The target is an antibiotic biosynthesis monooxygenase from Chloroflexota, possibly a single domain of it: MEVVMYIFQVHHYIKPESVEAYKSATLENALKTRLEPGVLRFEFFQDTADPTHFSLFEVYADMAARDAHLETEHFLKWKDVYLATQARKGEGHEFIAIYPEEGEWKKV

The starting binder is a 116-residue nanobody: EVQLVESGGGLVQPGRSLTLSCAASGFTVGNSPMGWYRQAPGKQRELVAAIEGSLTAYADSVKGRFTISRDNAKNSIYLQMNSLRPEDTALYYCAAVNRPLGRNYWGQGTQVTVSS

Predicted structure:
């Protein structure tokens, strides 16, 4: 009946000397990404105990919105920077919404 | 009803400047994600500039020439376009994102034509 929301949390581990370059690129990408149709949340966090560890929390209205994001120029530019700055492979996990329910996330 | 109304477009010579305005109604600009897109004939719509809170971002093609700004008292955003080039010719749209839906609201657009 309804298109399923895509929820993704990722953890990135960044070379100490590249932290500022990674943060700058990710802030620019986040700002542009939040203007994309169907991007409900795009939030960027740094670990208080480990300044080289970051997390992004991403919520898309549907998979089509997420697929469109991966094709944007700002995502592709950001990806090049991320791959150059990562200290090791990141971790990603997909989620479903239990609370608040999907309908609350999509309210106008 | 949310409305975004662009103004300030026109025909200008290369190297000149224009300021675009986008007045919002039915929606408080505040710190919400807003921006400017443009679409030239036969091309895809591209993001030109974005503003959210104190942060701004620009397309590489306009960095150093264009500046986005917000005036909450006038419930408006602006695009200052300096050193205009023929390739900046496009229909410019104001956009805002309505959370949590992630839905963009668009104006009707204002035409900018840069011609020698």
């Amino acid at each position: 009946m309804e298109v399923v929301m895509y929820i993704f949390q990722v953890h990135h581990y960044i070379k100490p000397e590249s932290v500022e370059a990674y943060k700058s690129a990710t802030l620019e990408n986040a700002l542009k990404t939040r203007l994309e149709p169907g991007v409900l949340r795009f939030e960027f966090f740094q670990d208080t105990a480990d300044p080289t560890h970051f997390s992004l929390f991403e919520v898309y209205a549907d998979m089509a919105a997420r697929d469109a994001h991966l094709e944007t120029e700002h995502f592709l530019k950001w990806k090049d920077v991320y791959l150059a700055t990562q200290a090791r492979k990141g971790e990603g996990h997909e989620f479903i919404a239990i609370y608040p329910e999907e309908g609350e996330w999509k309210k106008v | 009803e949310v409305q975004l109304v662009e103004s300030g477009g026109g025909l200008v010579q290369p190297g000149r400047s224009l300021t675009l305005s986008c007045a919002a109604s039915g929606f408080t600009v505040g710190n919400s994600p807003m921006g400017w897109y443009r679409q030239a004939p036969g091309k895809q719509r591209e993001l030109v500039a974005a503003i959210e809170g104190s942060l701004t971002a620009y397309a590489d093609s306009v960095k150093g020439r264009f500046t986005i700004s917000r005036d909450n008292a006038k419930n408006s955003i602006y695009l200052q376009m300096n050193s205009l080039r023929p390739e900046d010719t496009a229909l410019y749209y104001c956009a805002a994102v309505n959370r949590p839906l992630g839905r963009n609201y668009w104006g009707q657009g204002t035409q900018v034509t840069v011609s020698s």

The site centres on a helical stretch of the target bearing Leu31, Lys32, Arg34 and Leu35. It continues through a loop, Glu36 to Val39, into a strand at Leu40, with the target's tail, Lys106 to Val108, nearby. Numbering runs sequentially along each chain and follows no antibody scheme.

At the start, the binder's CDR2 lies against target Leu31 and Lys32, and its Glu52 forms a salt bridge with target Arg34. CDR3 reaches target Leu35 and the tail, while framework residues Asp60 and Lys63 pair with target Lys77 and Glu28. All structures and effects on binding here are a prediction model's presumably sensible guesses, not measurements. Every mutation is in the binder, and each design is built from and compared with the best so far, the incumbent.

The first design puts leucine in place of Arg99 in CDR3, and it ranks worse. Arg99 sits near target Arg34, so removing a like charge might seem helpful, yet the model can no longer place the binder reliably. The starting contacts do not explain the loss.

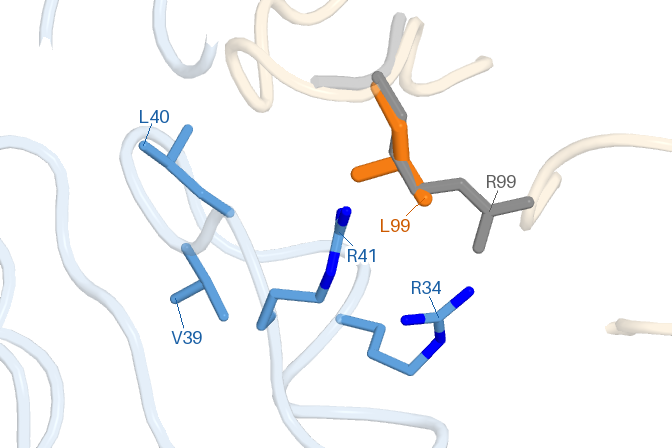
Leucine in place of Arg99, with the old side chain gray, the new one orange, and target Arg34, Val39, Leu40 and Arg41 blue. Here and below, any dashes link polar atoms that lie close in one sampled model; only those that persist from model to model count as bonds in the text.

The next design has tryptophan in place of Tyr58 in CDR2, with aspartate in place of Arg99 and valine in place of Gly102 in CDR3. Computed binding goes down sharply. Tyr58 has a backbone hydrogen bond to target Lys32, and Gly102 grazes target Val39 and Leu40. The variant has no dependable pose, and the blame cannot be divided.

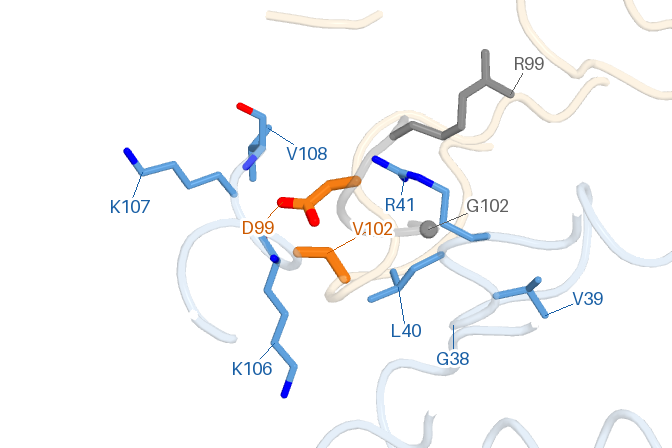
Aspartate in place of Arg99 and valine in place of Gly102, overlaid on the earlier pose near target Val39, Leu40 and Lys106.

With alanine in place of Pro100 in CDR3, predicted binding is improved, and this design becomes the incumbent. Proline only brushes target Leu40, Arg41 and Trp105, and alanine only brushes target Lys106. Elsewhere, binder Leu55 gains contact with target Leu27. Removing the rigid proline ring may let the loop, and the binder with it, settle differently.

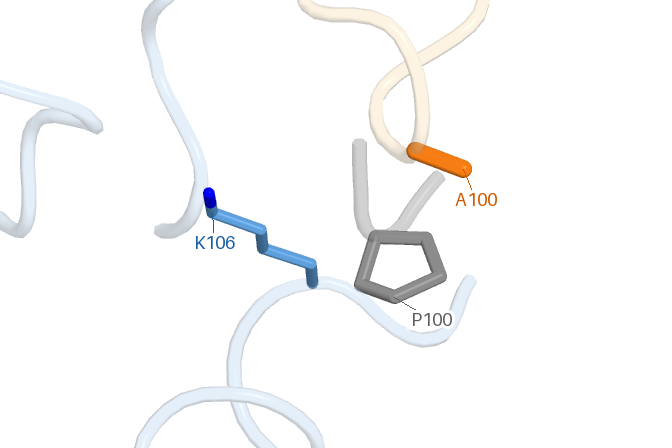
Alanine in place of Pro100 near target Lys106, with the old binder overlaid on the new pose.

In CDR2, threonine in place of Ala50 and lysine in place of Glu52 give a design that ranks far worse. Both original residues rest on target Leu31, and Glu52 pairs with target Arg34. Lysine would face that arginine with a like charge, a plausible reason why no convincing complex forms, though threonine may contribute.

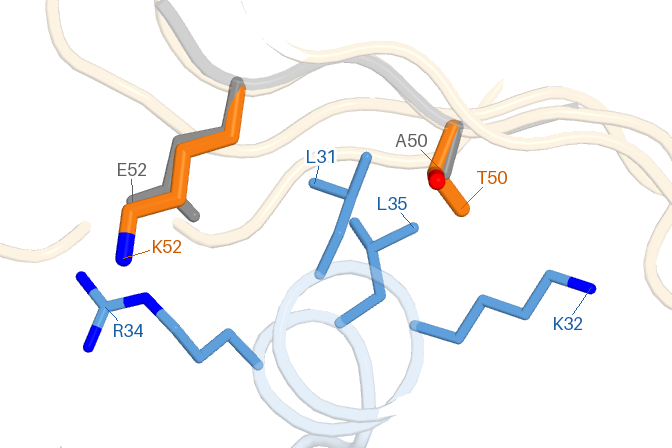
Threonine in place of Ala50 and lysine in place of Glu52, overlaid on the earlier pose near target Leu31 and Arg34.

Phenylalanine in place of Arg99 makes the nanobody less likely to bind, by the model. In the incumbent, Arg99 hydrogen-bonds to the backbone of target Arg34 and Val39. The ring lies against target Arg34 and Leu40 but cannot donate such bonds, and the packing apparently does not repay their loss.

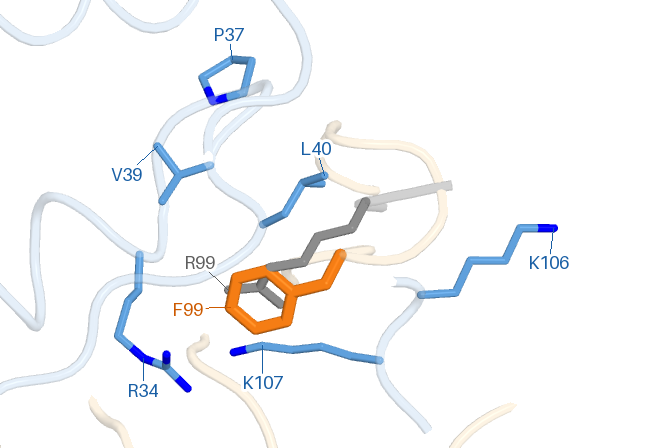
Phenylalanine in place of Arg99, beside target Arg34, Val39 and Leu40.

Another CDR3 design combines methionine in place of Val97, leucine in place of Arg99 and glutamine in place of Asn104. Predicted binding is essentially unchanged, so the incumbent stays. Met97 extends valine's contact with target Leu35 to Glu36, and Gln104 turns a glancing contact into a hydrogen bond to the target's Leu35 backbone and packing against Pro37. Leu99 meets target Arg34 without arginine's hydrogen bonds, and binder Leu55 leaves target Leu27. Gains and losses seem to cancel.

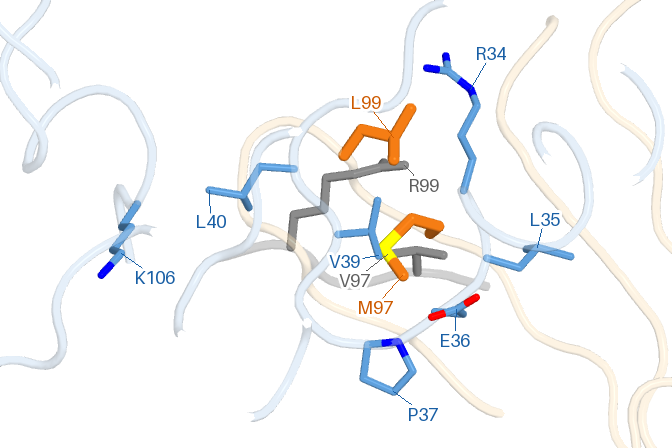
Methionine in place of Val97 and leucine in place of Arg99, beside target Arg34, Leu35 and Glu36.

With glycine in place of Ala50 and aspartate in place of Asn104, computed binding goes down. Glycine lacks the methyl group that rests on target Leu31. Asp104 forms a salt bridge with target Arg34, where asparagine only skims target Leu35 and Pro37, and the pose shifts. A new salt bridge need not improve an interface as a whole.

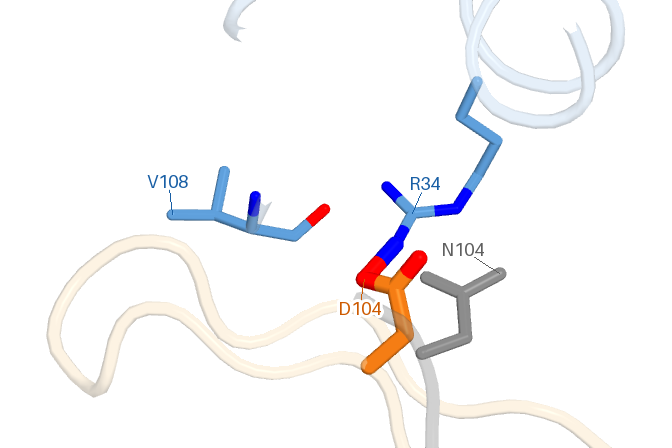
Aspartate in place of Asn104 near target Arg34 and Val108, with the old binder overlaid on the new pose.

Asparagine in place of Glu52, tryptophan in place of Ala100 and leucine in place of Arg103 together rank far worse. The two original CDR3 residues make only faint contact, with target Lys106 and Pro37 respectively. Losing the charge that pairs with target Arg34 is a likely cause, but the variant's placement is too uncertain to confirm it.

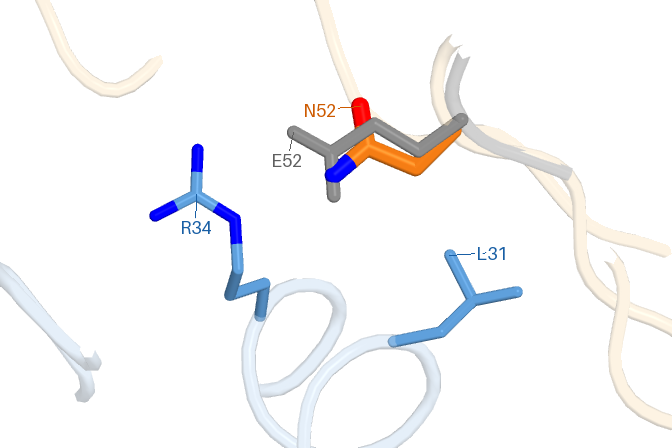
Asparagine in place of Glu52, overlaid on the earlier pose near target Leu31 and Arg34.

Glutamate in place of Val97 greatly reduces predicted binding. Valine makes a nonpolar contact with target Leu35, whereas the variant finds no settled position. A carboxylate here would probably be partly buried near target backbone carbonyls, to which it cannot donate hydrogen bonds.

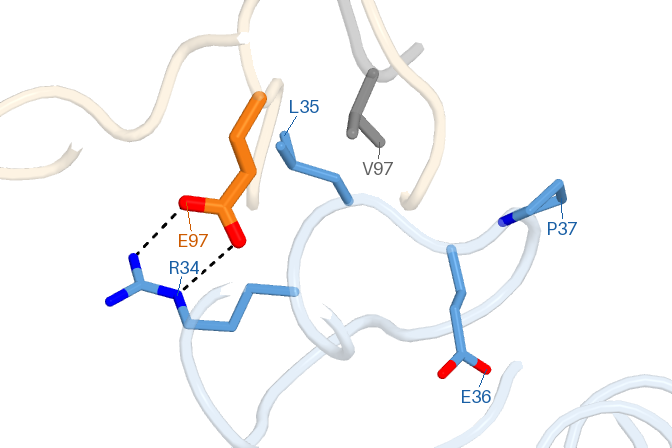
Glutamate in place of Val97, with target Arg34, Leu35, Glu36 and Pro37.

A design with threonine in place of Ala50 and tyrosine in place of Glu52 is far less likely to bind, by the model. No trustworthy pose emerges. Tyrosine could in principle cover target Leu31, but it cannot replace the salt bridge to target Arg34. Threonine's share is again unknown.

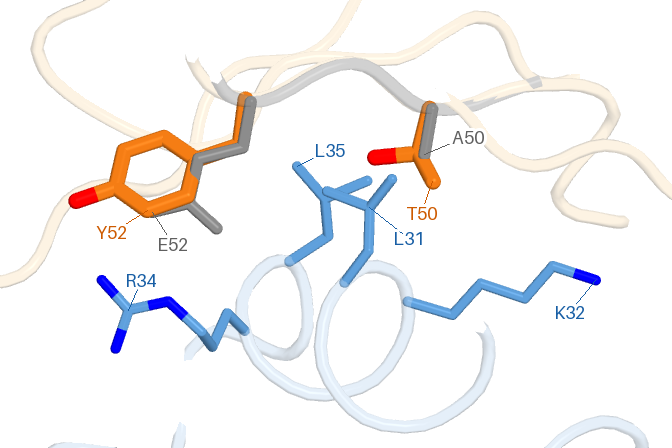
Tyrosine in place of Glu52 and threonine in place of Ala50, overlaid on the earlier pose near target Leu31 and Arg34.

Lysine in place of Val97 and phenylalanine in place of Arg99 together rank better, and both pass into the incumbent. Lys97 keeps the contact with target Leu35 and adds hydrogen bonds to the backbone of target Arg34, Glu36 and Val39. Phe99 covers target Arg34 and Leu40, and binder Ala100 gains contact with target Val108. Since Phe99 alone ranks worse on the same background, lysine makes the difference. It seems to take over arginine's job as a donor, leaving position 99 free to pack.

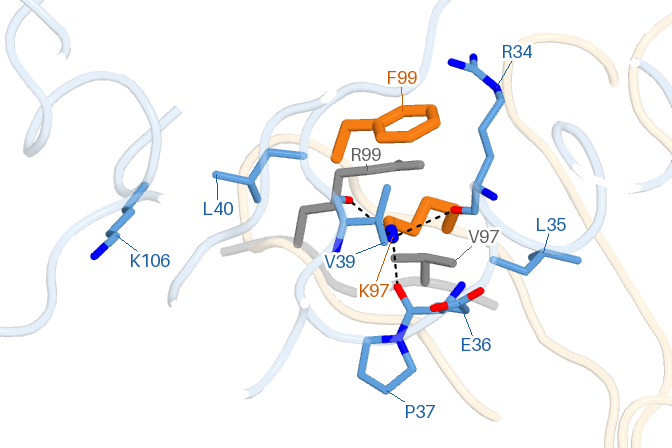
Lysine in place of Val97 and phenylalanine in place of Arg99, beside target Arg34, Glu36, Val39 and Leu40.

Next come phenylalanine in place of Ala57 in CDR2, and methionine in place of Leu101 and histidine in place of Gly102 in CDR3. Computed binding goes down steeply. Phe57 keeps target Leu31 but trades Lys32 for Leu27 and Glu28. Met101 remains marginal, and His102 exchanges a backbone hydrogen bond with target Gly38 for contacts with target Leu40 and Trp105. Binder Tyr58, Lys63 and Ala100 lose their links to target Lys32, Glu28 and Val108, suggesting that the added bulk disturbs the wider fit.

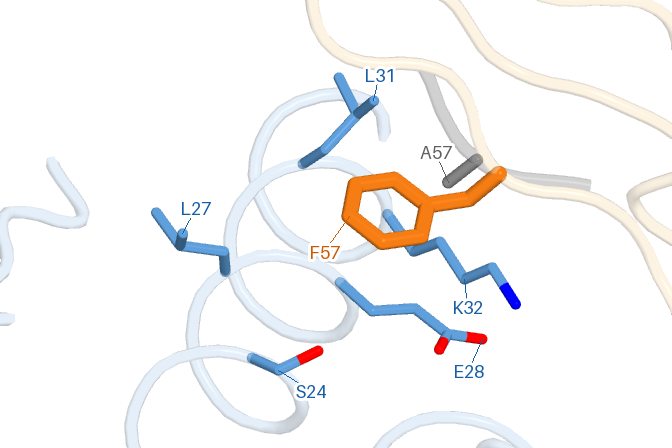
Phenylalanine in place of Ala57, beside target Leu27, Glu28, Leu31 and Lys32.

With aspartate in place of both Leu55 in CDR2 and Lys97, the design ranks far worse. Leu55 lies against target Leu27 and Leu31, and Lys97 donates hydrogen bonds to the target backbone. Aspartate suits neither role, which may be why the model cannot settle on a complex.

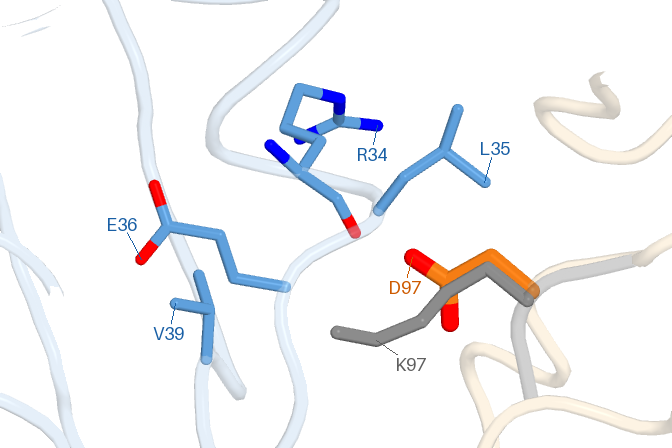
Aspartate in place of Lys97, overlaid on the earlier pose near target Arg34, Leu35, Glu36 and Val39.

Aspartate in place of Glu52 reduces predicted binding. The salt bridge to target Arg34 survives, and aspartate also touches target Leu31, so the contacts give no clear explanation. Perhaps the shorter side chain reaches the arginine with poorer geometry.

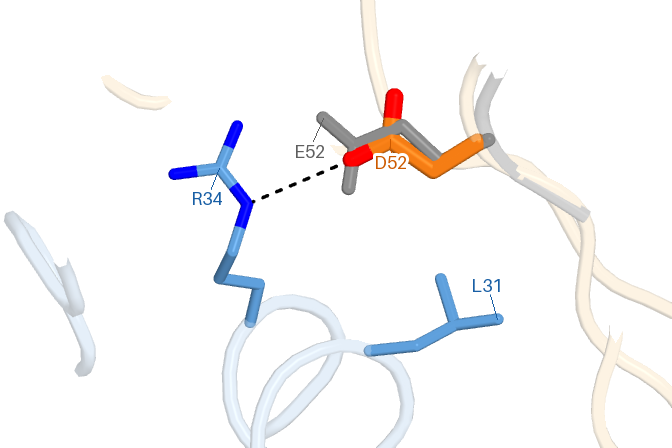
Aspartate in place of Glu52, beside target Leu31 and Arg34.

In CDR3, aspartate in place of Asn98, arginine in place of Leu101 and glutamine in place of Asn104 come together. Computed binding goes up, and all three are carried forward. Position 98 has no lasting target contact either way, and position 101 still only skims the target's tail. Gln104 keeps the hydrogen bond that asparagine makes to the target's Leu35 backbone and also packs against that residue. Binder Ala95 and Trp106 gain contacts with target Leu35 and Pro37, while binder Pro33, Ala100 and Gly102 lose theirs with target Leu35, Val108 and Gly38. No single mutation can claim the gain.

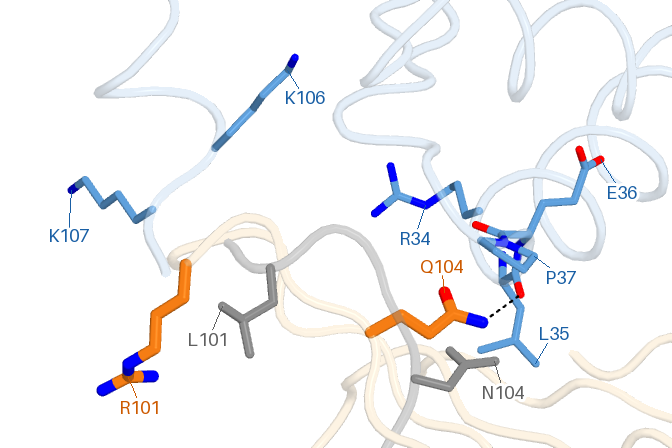
Glutamine in place of Asn104 and arginine in place of Leu101, with target Leu35, Pro37, Lys106 and Lys107.

Tryptophan in place of Glu52 leaves the nanobody far less likely to bind, by the model. Glutamate fits against target Leu31 and Arg34, while the variant cannot be placed with any assurance. The large neutral ring offers no salt bridge and may also crowd the helix.

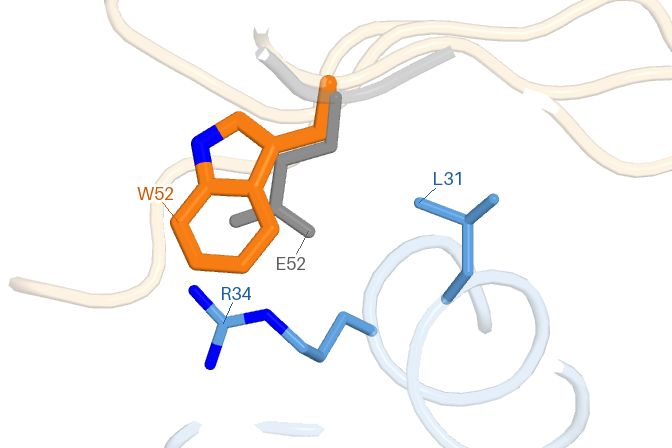
Tryptophan in place of Glu52, overlaid on the earlier pose near target Leu31 and Arg34.

A design with valine in place of Lys97, tyrosine in place of Arg103 and phenylalanine in place of Gln104 ranks worse. Val97 meets target Lys107 instead of Leu35, Tyr103 loses arginine's light touch on the tail, and Phe104 spreads over target Leu35, Glu36, Pro37 and Lys107. The hydrogen bonds from positions 97 and 104 vanish, binder Ala95 leaves target Leu35, and Phe99 moves from target Arg34 and Leu40 to Val108. Nonpolar contact appears a poor substitute for those bonds.

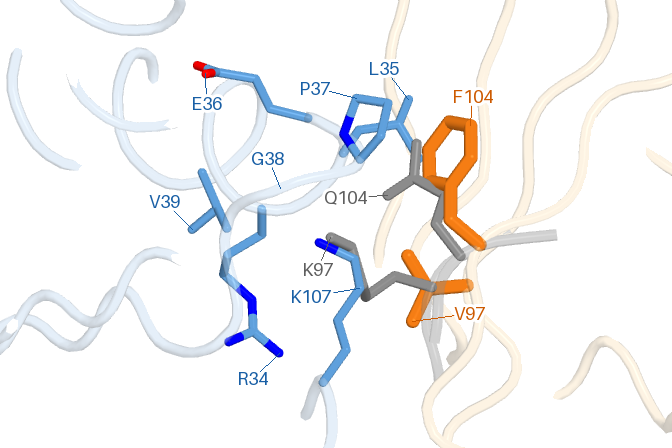
Phenylalanine in place of Gln104 and valine in place of Lys97, with target Leu35, Glu36, Pro37 and Lys107.

The best design overall carries Lys97, Asp98, Phe99, Ala100, Arg101 and Gln104, all in CDR3. It ranks far better than the start, and its interface is predicted with confidence.

Its sequence is: EVQLVESGGGLVQPGRSLTLSCAASGFTVGNSPMGWYRQAPGKQRELVAAIEGSLTAYADSVKGRFTISRDNAKNSIYLQMNSLRPEDTALYYCAAKDFARGRQYWGQGTQVTVSS

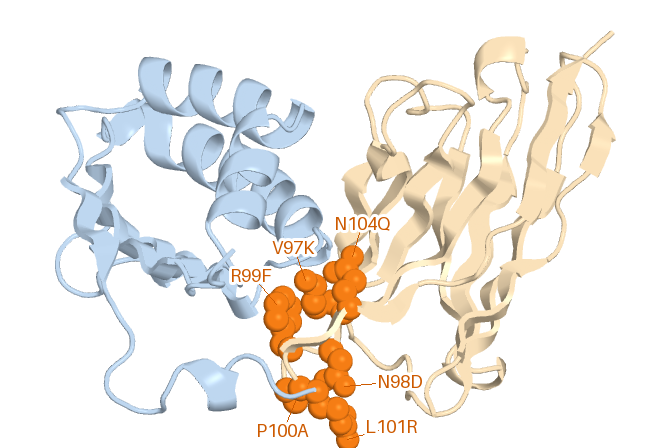
The whole final complex, with the target pale blue, the binder pale orange and the side chains that differ from the start as orange spheres.

Against this target, the predictions favor an acid at binder position 52 to pair with target Arg34, with glutamate preferred to aspartate. Every design lacking that acid ranks far worse. Around it, they favor keeping nonpolar Leu55 and small Ala57 against target Leu31, the Tyr58 backbone bond to target Lys32, and the framework salt bridges, although none of these is tested alone.

In CDR3, they favor side chains that hydrogen-bond to the target backbone while packing around target Leu35, namely lysine at 97 and, less certainly, glutamine at 104. Framework Tyr37 adds its own bond to the target's Leu35 backbone. Phenylalanine at 99 suits target Arg34 and Leu40 when Lys97 supplies the hydrogen bonds, and alanine is preferred to proline at 100. The predictions argue against an acid at 97, against removing backbone hydrogen bonds without replacing them, and against bulky residues that gain contacts at the expense of established ones.